# Side-chain swaps in a minibinder against a DMP19 family protein

The target, a DMP19 family protein from Actinomycetes: MDIWQLYGAYASPESRRPLSDEQRQLLAVCDLRQEVNSGGFDSYLRFWGADTASDALAIVGGALGEPWRQVLVEALGIFGTANPSTADERADVLNGAAEADDVLGLLDDRFFELENSHDADVALGQLAETLSPWPGSHTASPKRRFWGRKSD

The starting 84-residue minibinder: MPPRLDKEDLEIAKEKVRKNLEKRFPGVKIREVAENELLVEYDGEEVLVRFWSEDADIDEEDFPPNSHIILEGPPELIKRLFFR

Here is the predicted structure of the unmutated complex.
């Protein structure tokens, strides 16, 4: 199964509403990967991606391995016990944490090494097949990727 | 609807993308071609990175609900730089 085509069908919170817990957790790992691969953990934590961080944490170790879970745990550790629930709250914590850029930069390096040494697209695609069927999806139809080229 | 990036968040978002690409892809060239746009050149090809900012002239239908970036360019270069 093409994991990024599947992800494009379920990019919004509304589209994920009919999904099982494990299906939502899988898509949360895609939220993580797309944000970190673009702007690093700072973008993941600061903007929208980390709204699903709990779901990603629940499945990423089983889906991709413990090193992936550990990097996410350490990134979320920036928040200590605060547990900010919104992007604005997360941004406030990040802006007040002098060490965040250095810590997250090292975690970015670990994440990119994991991406280069594992085929996460294949692993997540295989997991997605075991979680079939995907309700309310038009995954058989070509769709604009939200990070790909503009819709034609 | 995802909120538009204000000027401070826009500069942070641009800087994080720049730092990430420069770290991962030696030889990448990145130019700011508009306040909300970075032009990324790699291997003789280009990707335009457009950010969802307050003053951006971008249709709301072109942004997915949980993204602050639109990527325009060759699909294979987009995959190489921003997906694996």
């Amino acid at each position: 199964m093409d994991i990024w085509q599947l992800y494009g069908a379920y990019a919004s919170p509304e589209s994920r509403r009919p999904l099982s817990d494990e299906q939502r957790q899988l898509l949360a790992v895609c939220d993580l990967r797309q944000e970190v691969n673009s702007g690093g953990f700072d973008s993941y934590l600061r903007f929208w991606g980390a709204d699903t961080a709990s779901d990603a944490l629940a499945i990423v170790g089983g889906a991709l391995g413990e090193p992936w879970r550990q990097v996410l745990v350490e990134a979320l550790g920036i928040f200590g016990t605060a547990n900010p629930s919104t992007a604005d709250e997360r941004a406030d914590v990040l802006n007040g944490a002098a060490e965040a850029d250095d810590v997250l930069g090292l975690l970015d390096d670990r994440f990119f090494e994991l991406e280069n040494s594992h085929d996460a697209d294949v692993a997540l695609g295989q997991l997605a097949e075991t979680l079939s069927p995907w309700p309310g999806s038009h995954t058989a139809s070509p769709k604009r990727r939200f990070w790909g080229r503009k819709s034609d | 609807m995802p909120p538009r990036l204000d000027k401070e968040d826009l500069e942070i978002a641009k800087e994080k993308v720049r730092k990430n690409l420069e770290k991962r892809f030696p030889g990448v060239k990145i130019r700011e071609v508009a306040e909300n746009e970075l032009l990324v050149e790699y291997d003789g090809e280009e990707v335009l990175v457009r950010f969802w900012s307050e003053d951006a002239d971008i249709d709301e239908e072109d942004f997915p609900p949980n993204s602050h970036i639109i990527l325009e360019g060759p699909p294979e270069l987009i995959k190489r730089l921003f997906f694996r």

The site combined aromatic surfaces, including target F47, W48 and F112, with acidic residues such as target D101 and D109. The binder's first helix lay across it, with the loops and both chain ends adding contacts. All structures and outcomes here were computed, not measured, and real binding may differ.

Each mutant was made from, and compared with, the best design so far. Residues belong to the binder unless marked as the target's.

## M to E at position 1, P to R at position 3

Predicted affinity rose sharply, and both swaps were carried forward. M1 had lacked a steady partner, whereas the E1 backbone hydrogen-bonded to target D51. R3 kept proline's packing against target W48, added a backbone hydrogen bond to it, and formed a salt bridge with target D88. Together, the swaps probably anchored the N-terminal loop better.

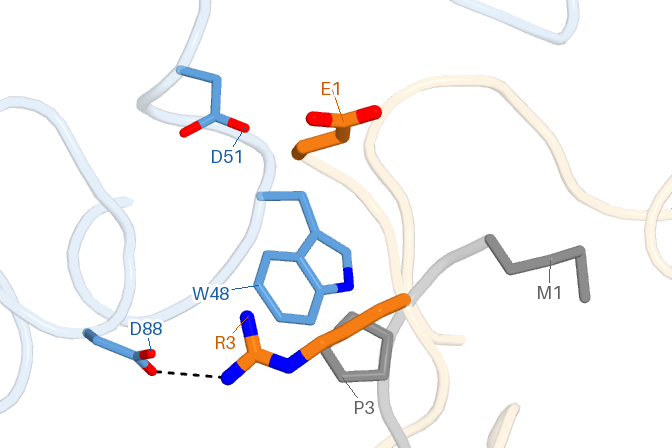
M to E at position 1 and P to R at position 3, with old side chains gray, new ones orange, and target W48, D51 and D88 blue. Only one of the repeated predictions is pictured each time, with dashes for its possible hydrogen bonds; only those that persist from model to model count as bonds in the text.

## S to A at position 53, P to Y at position 65

These loop swaps were predicted to be tolerated, without a gain, and were not kept. Neither residue at 53 held a steady contact. P65 had hydrogen-bonded through its backbone to target Y7 and rested against target Y10, A11, S12 and R16, while tyrosine only grazed the surface. The contacts did not explain why this cost so little.

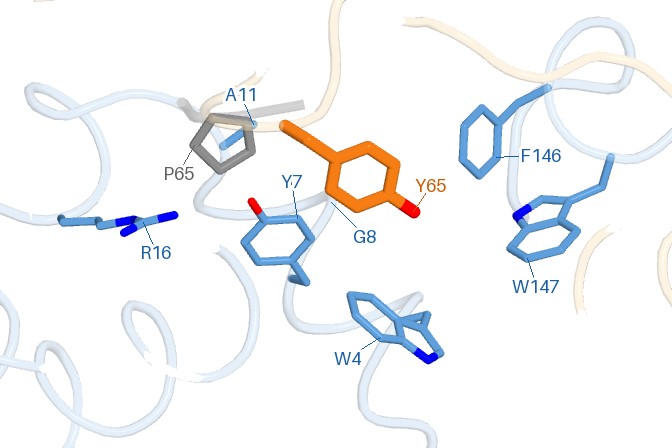
P to Y at position 65, near target Y7, A11 and F146.

## E to M at position 1, F to M at position 83

Predicted affinity held steady, and neither swap was adopted. M83 preserved phenylalanine's packing against target W4 and W147, as one hydrophobic residue often can for another. M1 gave up the backbone bond to target D51, hinting that R3 had mattered more in the earlier gain.

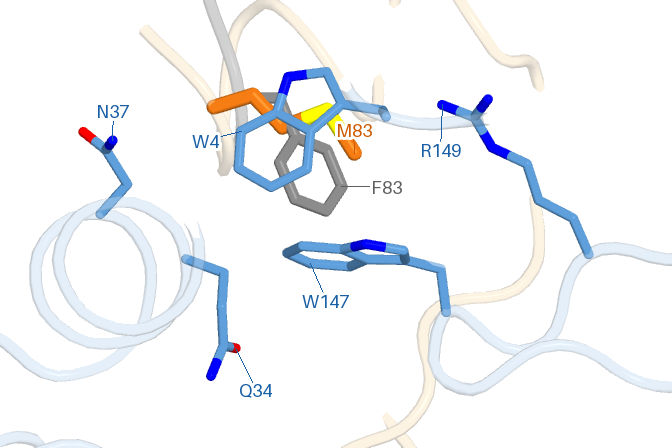
F to M at position 83, near target W4, Q34 and W147.

## R to Y at position 3, L to A at position 5

This mutant was predicted to bind far more weakly. Y3 lost arginine's hold on target W48 and D88, the short A5 no longer reached target F47, and the binder shifted. Losing a charge pair and hydrophobic packing together probably loosened the N-terminal loop.

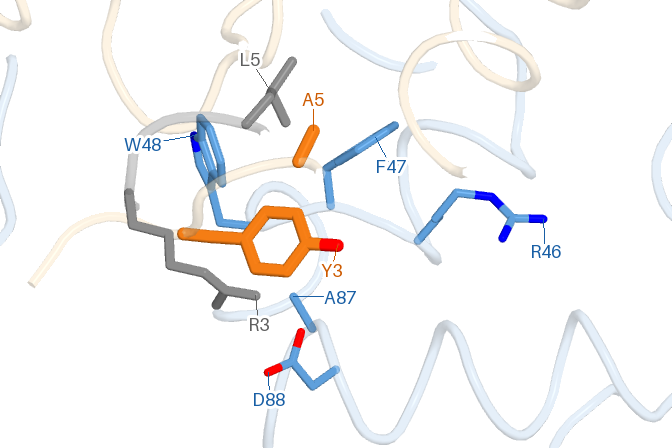
R to Y at position 3 and L to A at position 5, near target F47, W48 and D88.

## R to Y at position 50, R to E at position 84

Predicted affinity decreased. Strand position 50 had no stable contact either way. The terminal R84 had lain against target E115 and hydrogen-bonded to target N116, which E84 merely brushed. Placing an acid near target E115 may have caused repulsion.

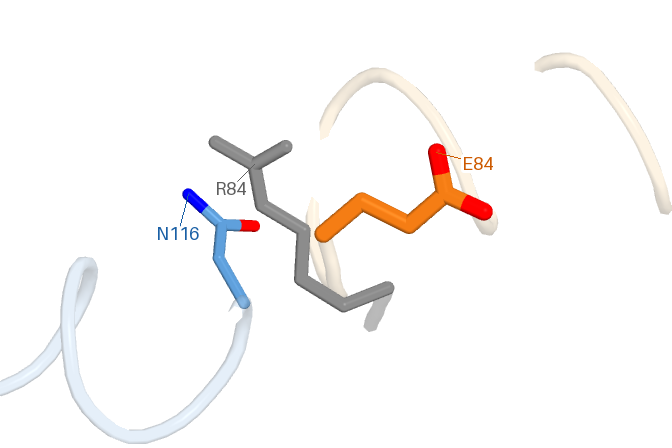
R to E at position 84, near target N116, with the old binder laid onto the new pose.

## N to G at position 66, F to R at position 83

Predicted affinity increased greatly, and both loop swaps joined the best design so far. The binder shifted, and N66's hydrogen bond to target D31 gave way to one from the G66 backbone to target Q34. Where F83 had leaned on target W4, Q34 and W147, R83 lay against target N37, E115 and N116 and hydrogen-bonded to the latter two. A long, positive side chain plausibly suited this polar, acidic patch, though glycine's flexibility may also have helped.

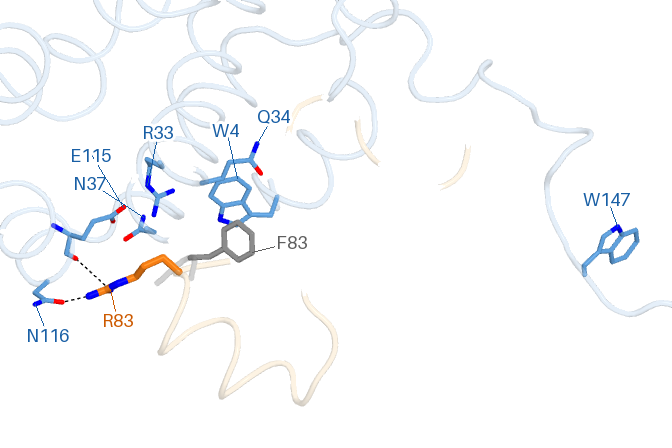
F to R at position 83, near target W4, N37, E115 and N116.

## K to R at position 16, R to F at position 83

The pair was predicted to be severely damaging. In the first helix, R16 retained lysine's salt bridges to target D42 and D101. F83 returned to target W4 and W147, abandoning arginine's polar network. That loss seemed the likelier cause, although the swaps were not separated.

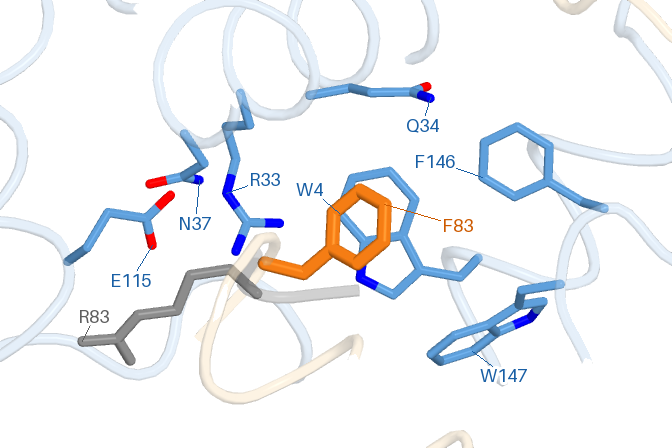
R to F at position 83, near target W4, E115 and W147.

## R to L at position 3, I to A at position 12

Predicted affinity fell steeply. L3 settled against target W48 but could not replace the salt bridge to target D88. In the first helix, A12 lost isoleucine's packing against target R46. Either the missing charge or the missing bulk could have been costly.

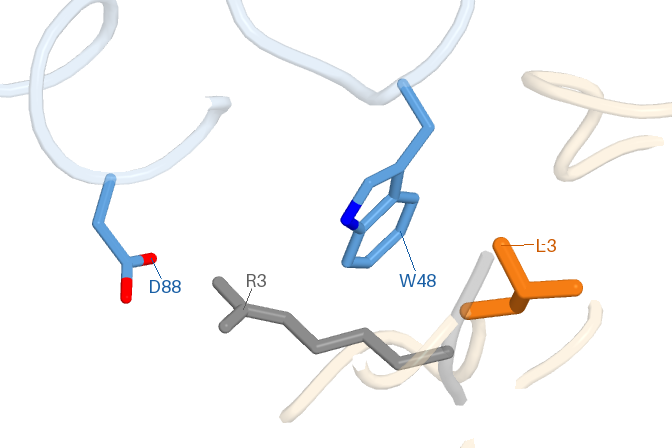
R to L at position 3, near target W48 and D88.

## A to G at position 13, R to A at position 24

Weaker binding was predicted for these first-helix swaps. Without alanine's methyl group, G13 hardly reached target F47, and glycine also tends to destabilize helices. A24 lost both of arginine's contacts, a hydrogen bond to the backbone of target N37 and packing against target F112.

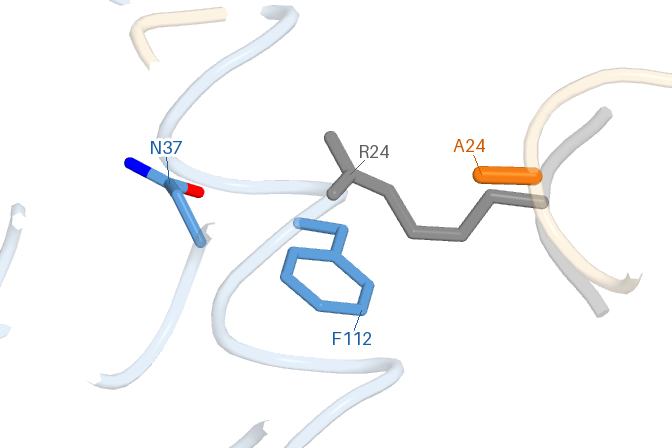
R to A at position 24, near target N37 and F112.

## V to F at position 17, K to Q at position 23

Predicted affinity fell. On the first helix, F17 made fuller contact with target S38 than valine had. Q23 reduced lysine's salt bridge with target D109 to a hydrogen bond and lost its bond to the backbone of target G105. Crowding by the ring or the weakened polar contacts may have contributed.

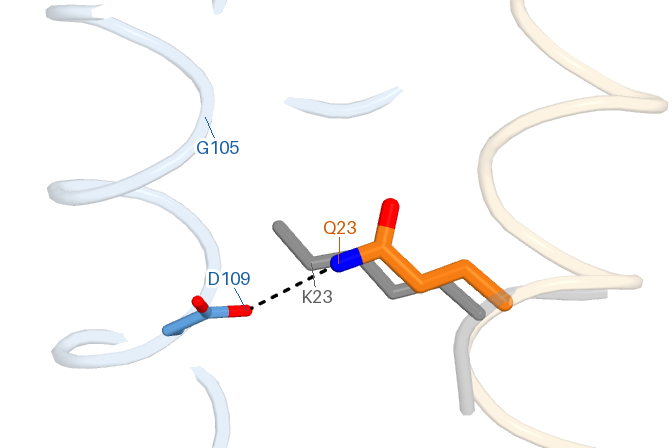
K to Q at position 23, near target G105 and D109.

## S to W at position 67, F to L at position 82

These swaps were predicted to be highly damaging. The binder could not be placed reliably, so its new contacts were unknown. Loop residue S67 had sat at the edge of target Q34, E35 and W48, while F82, in the second helix, had rested on target S38. Tryptophan may have been too large, or leucine a poor substitute for the ring.

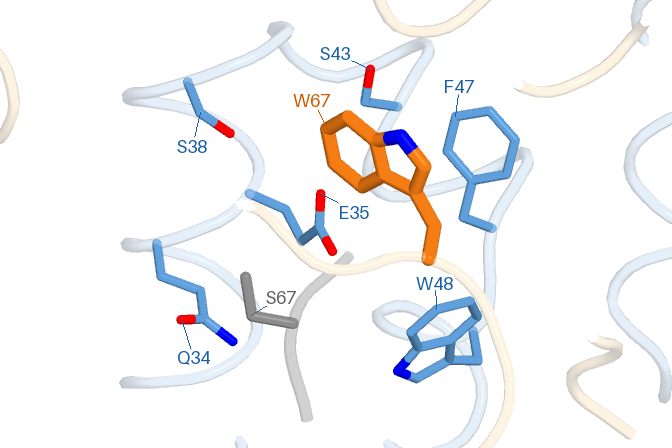
S to W at position 67, laid onto the earlier design's pose, near target Q34, E35 and W48.

## P to R at position 2, R to D at position 24

The mutant was predicted to bind more weakly. R2 kept proline's contact with target W48 and bonded to the backbone of target A11, but no longer lay against target P13. D24 lost the bond to target N37 and only skimmed target F112, and the binder moved. A short acid seemed ill suited to this already acidic region.

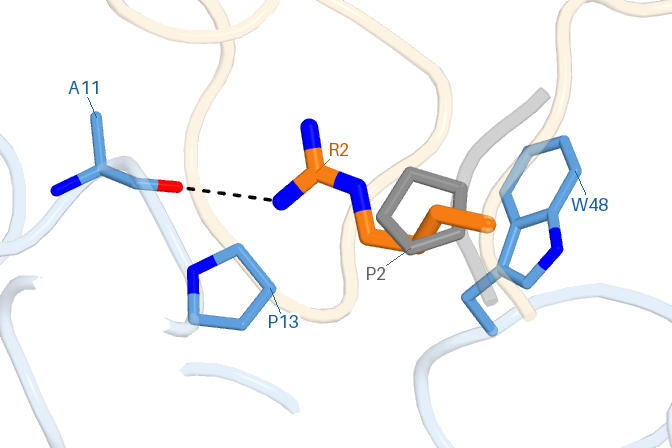
P to R at position 2, near target A11, P13 and W48.

## S to N at position 67, R to L at position 84

Predicted affinity was essentially unchanged, and neither swap was kept. N67 turned serine's light contact with target Q34 into a hydrogen bond. L84 lost arginine's hydrogen bond to that residue but gained packing on target W4 and a backbone bond to target R149. Gains and losses may have balanced.

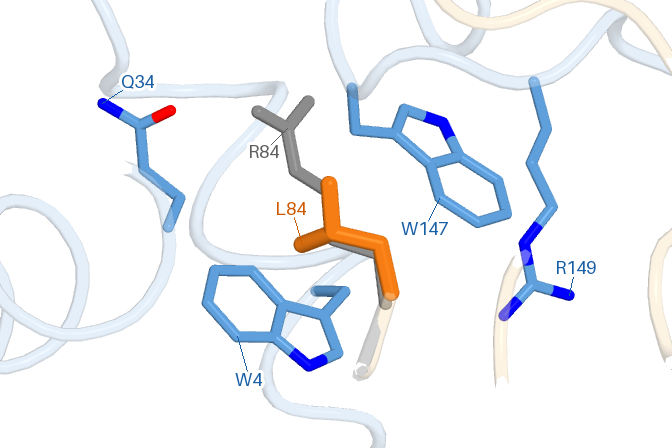
R to L at position 84, near target W4, Q34 and R149.

## G to N at position 66, S to A at position 67

The pair was predicted to be tolerated but brought no advance. N66 exchanged glycine's bond to target Q34 for bonds to the backbone of target A11, and A67, like serine, made only glancing contact. Restoring asparagine so cheaply suggested that R83 had mattered more than G66 when they arrived together.

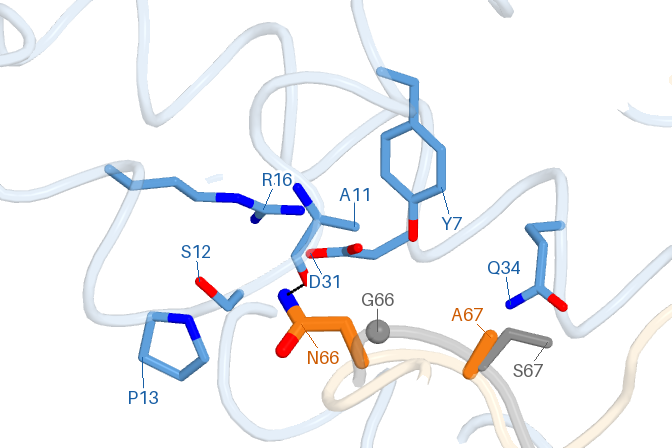
G to N at position 66 and S to A at position 67, near target A11, D31 and Q34.

## H to L at position 68, I to Q at position 69

Predicted affinity stayed level, so the best design so far stood. Loop residue L68 lost histidine's hydrogen bond to target E35 but still covered target F47 and W48. On the adjoining strand, Q69 hydrogen-bonded to target S38, which isoleucine had scarcely reached. The preserved packing may have sufficed, or the new bond may have compensated.

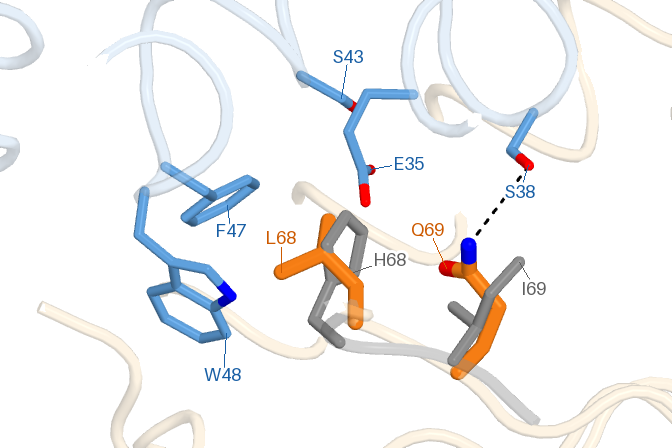
H to L at position 68 and I to Q at position 69, near target E35, S38, F47 and W48.

## K to R at position 23, I to L at position 69

These conservative swaps left predicted affinity about the same and were not retained. R23 maintained the salt bridge to target D109, though not the bond to target G105. L69 remained as marginal to target S38 as isoleucine had been.

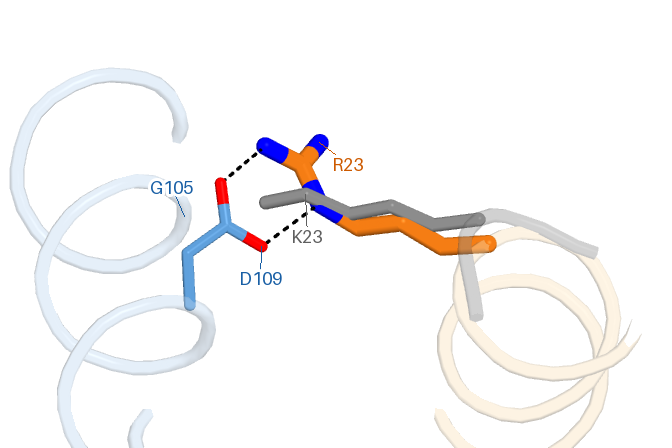
K to R at position 23, near target G105 and D109.

## E to Q at position 1, K to L at position 23

This mutant was predicted to bind about as tightly and was set aside. Q1 kept the backbone bond to target D51, which needed no side-chain charge. L23 lost the bond to target G105 and the salt bridge to target D109. Those contacts thus appeared dispensable, making F17 the likelier cause of the earlier decline alongside Q23.

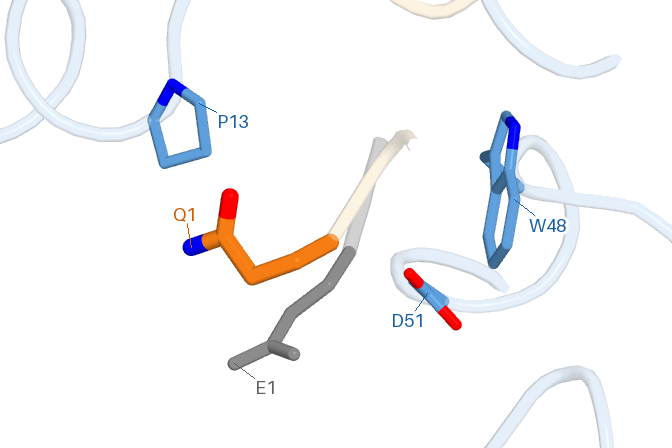
E to Q at position 1, near target P13, W48 and D51.

## R to Y at position 3, R to Y at position 24

A decrease in predicted affinity followed. Y3 lay against target W48 without the salt bridge to target D88. Y24 kept contact with target F112 but traded the bond to target N37 for bonds to target D108 and D109. The binder shifted, and N20 also lost its bond to target N37. The new contacts apparently did not repay these losses.

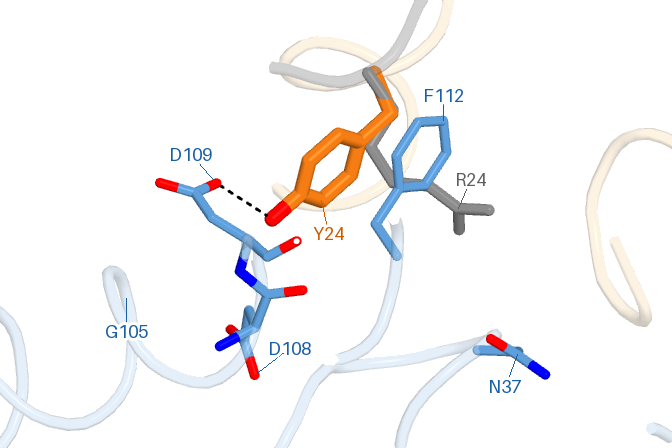
R to Y at position 24, near target N37, D108, D109 and F112.

## The overall best design and what the target favored

The best design carried M to E at position 1, P to R at position 3, N to G at position 66 and F to R at position 83. It was predicted to bind far more tightly than the start.

Its sequence: EPRRLDKEDLEIAKEKVRKNLEKRFPGVKIREVAENELLVEYDGEEVLVRFWSEDADIDEEDFPPGSHIILEGPPELIKRLFRR

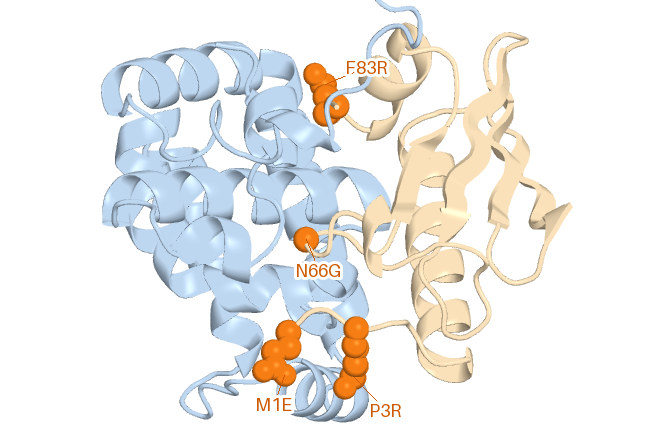
The whole final complex, with the target pale blue, the binder pale orange and side chains that differ from the start as orange spheres.

Because swaps came in pairs, each position's role remained an inference. The predictions favored long, positive side chains at several anchors: R3 facing target D88, K16 bridging target D42 and D101, R24 on target N37 and F112, and R83 beside target E115 and N116. They also favored keeping nonpolar packing, with L5 and A13 on target F47 and I12 on target R46. N20 bonded to the backbone of target N37 and S38 but was never varied.

Positions 1, 23, 66, 68 and 69 accepted alternatives, and position 67 accommodated small residues. The predictions argued against removing the arginine anchors, trimming the nonpolar contacts, placing acids at 24 or 84, and adding bulky rings at 17 or 67.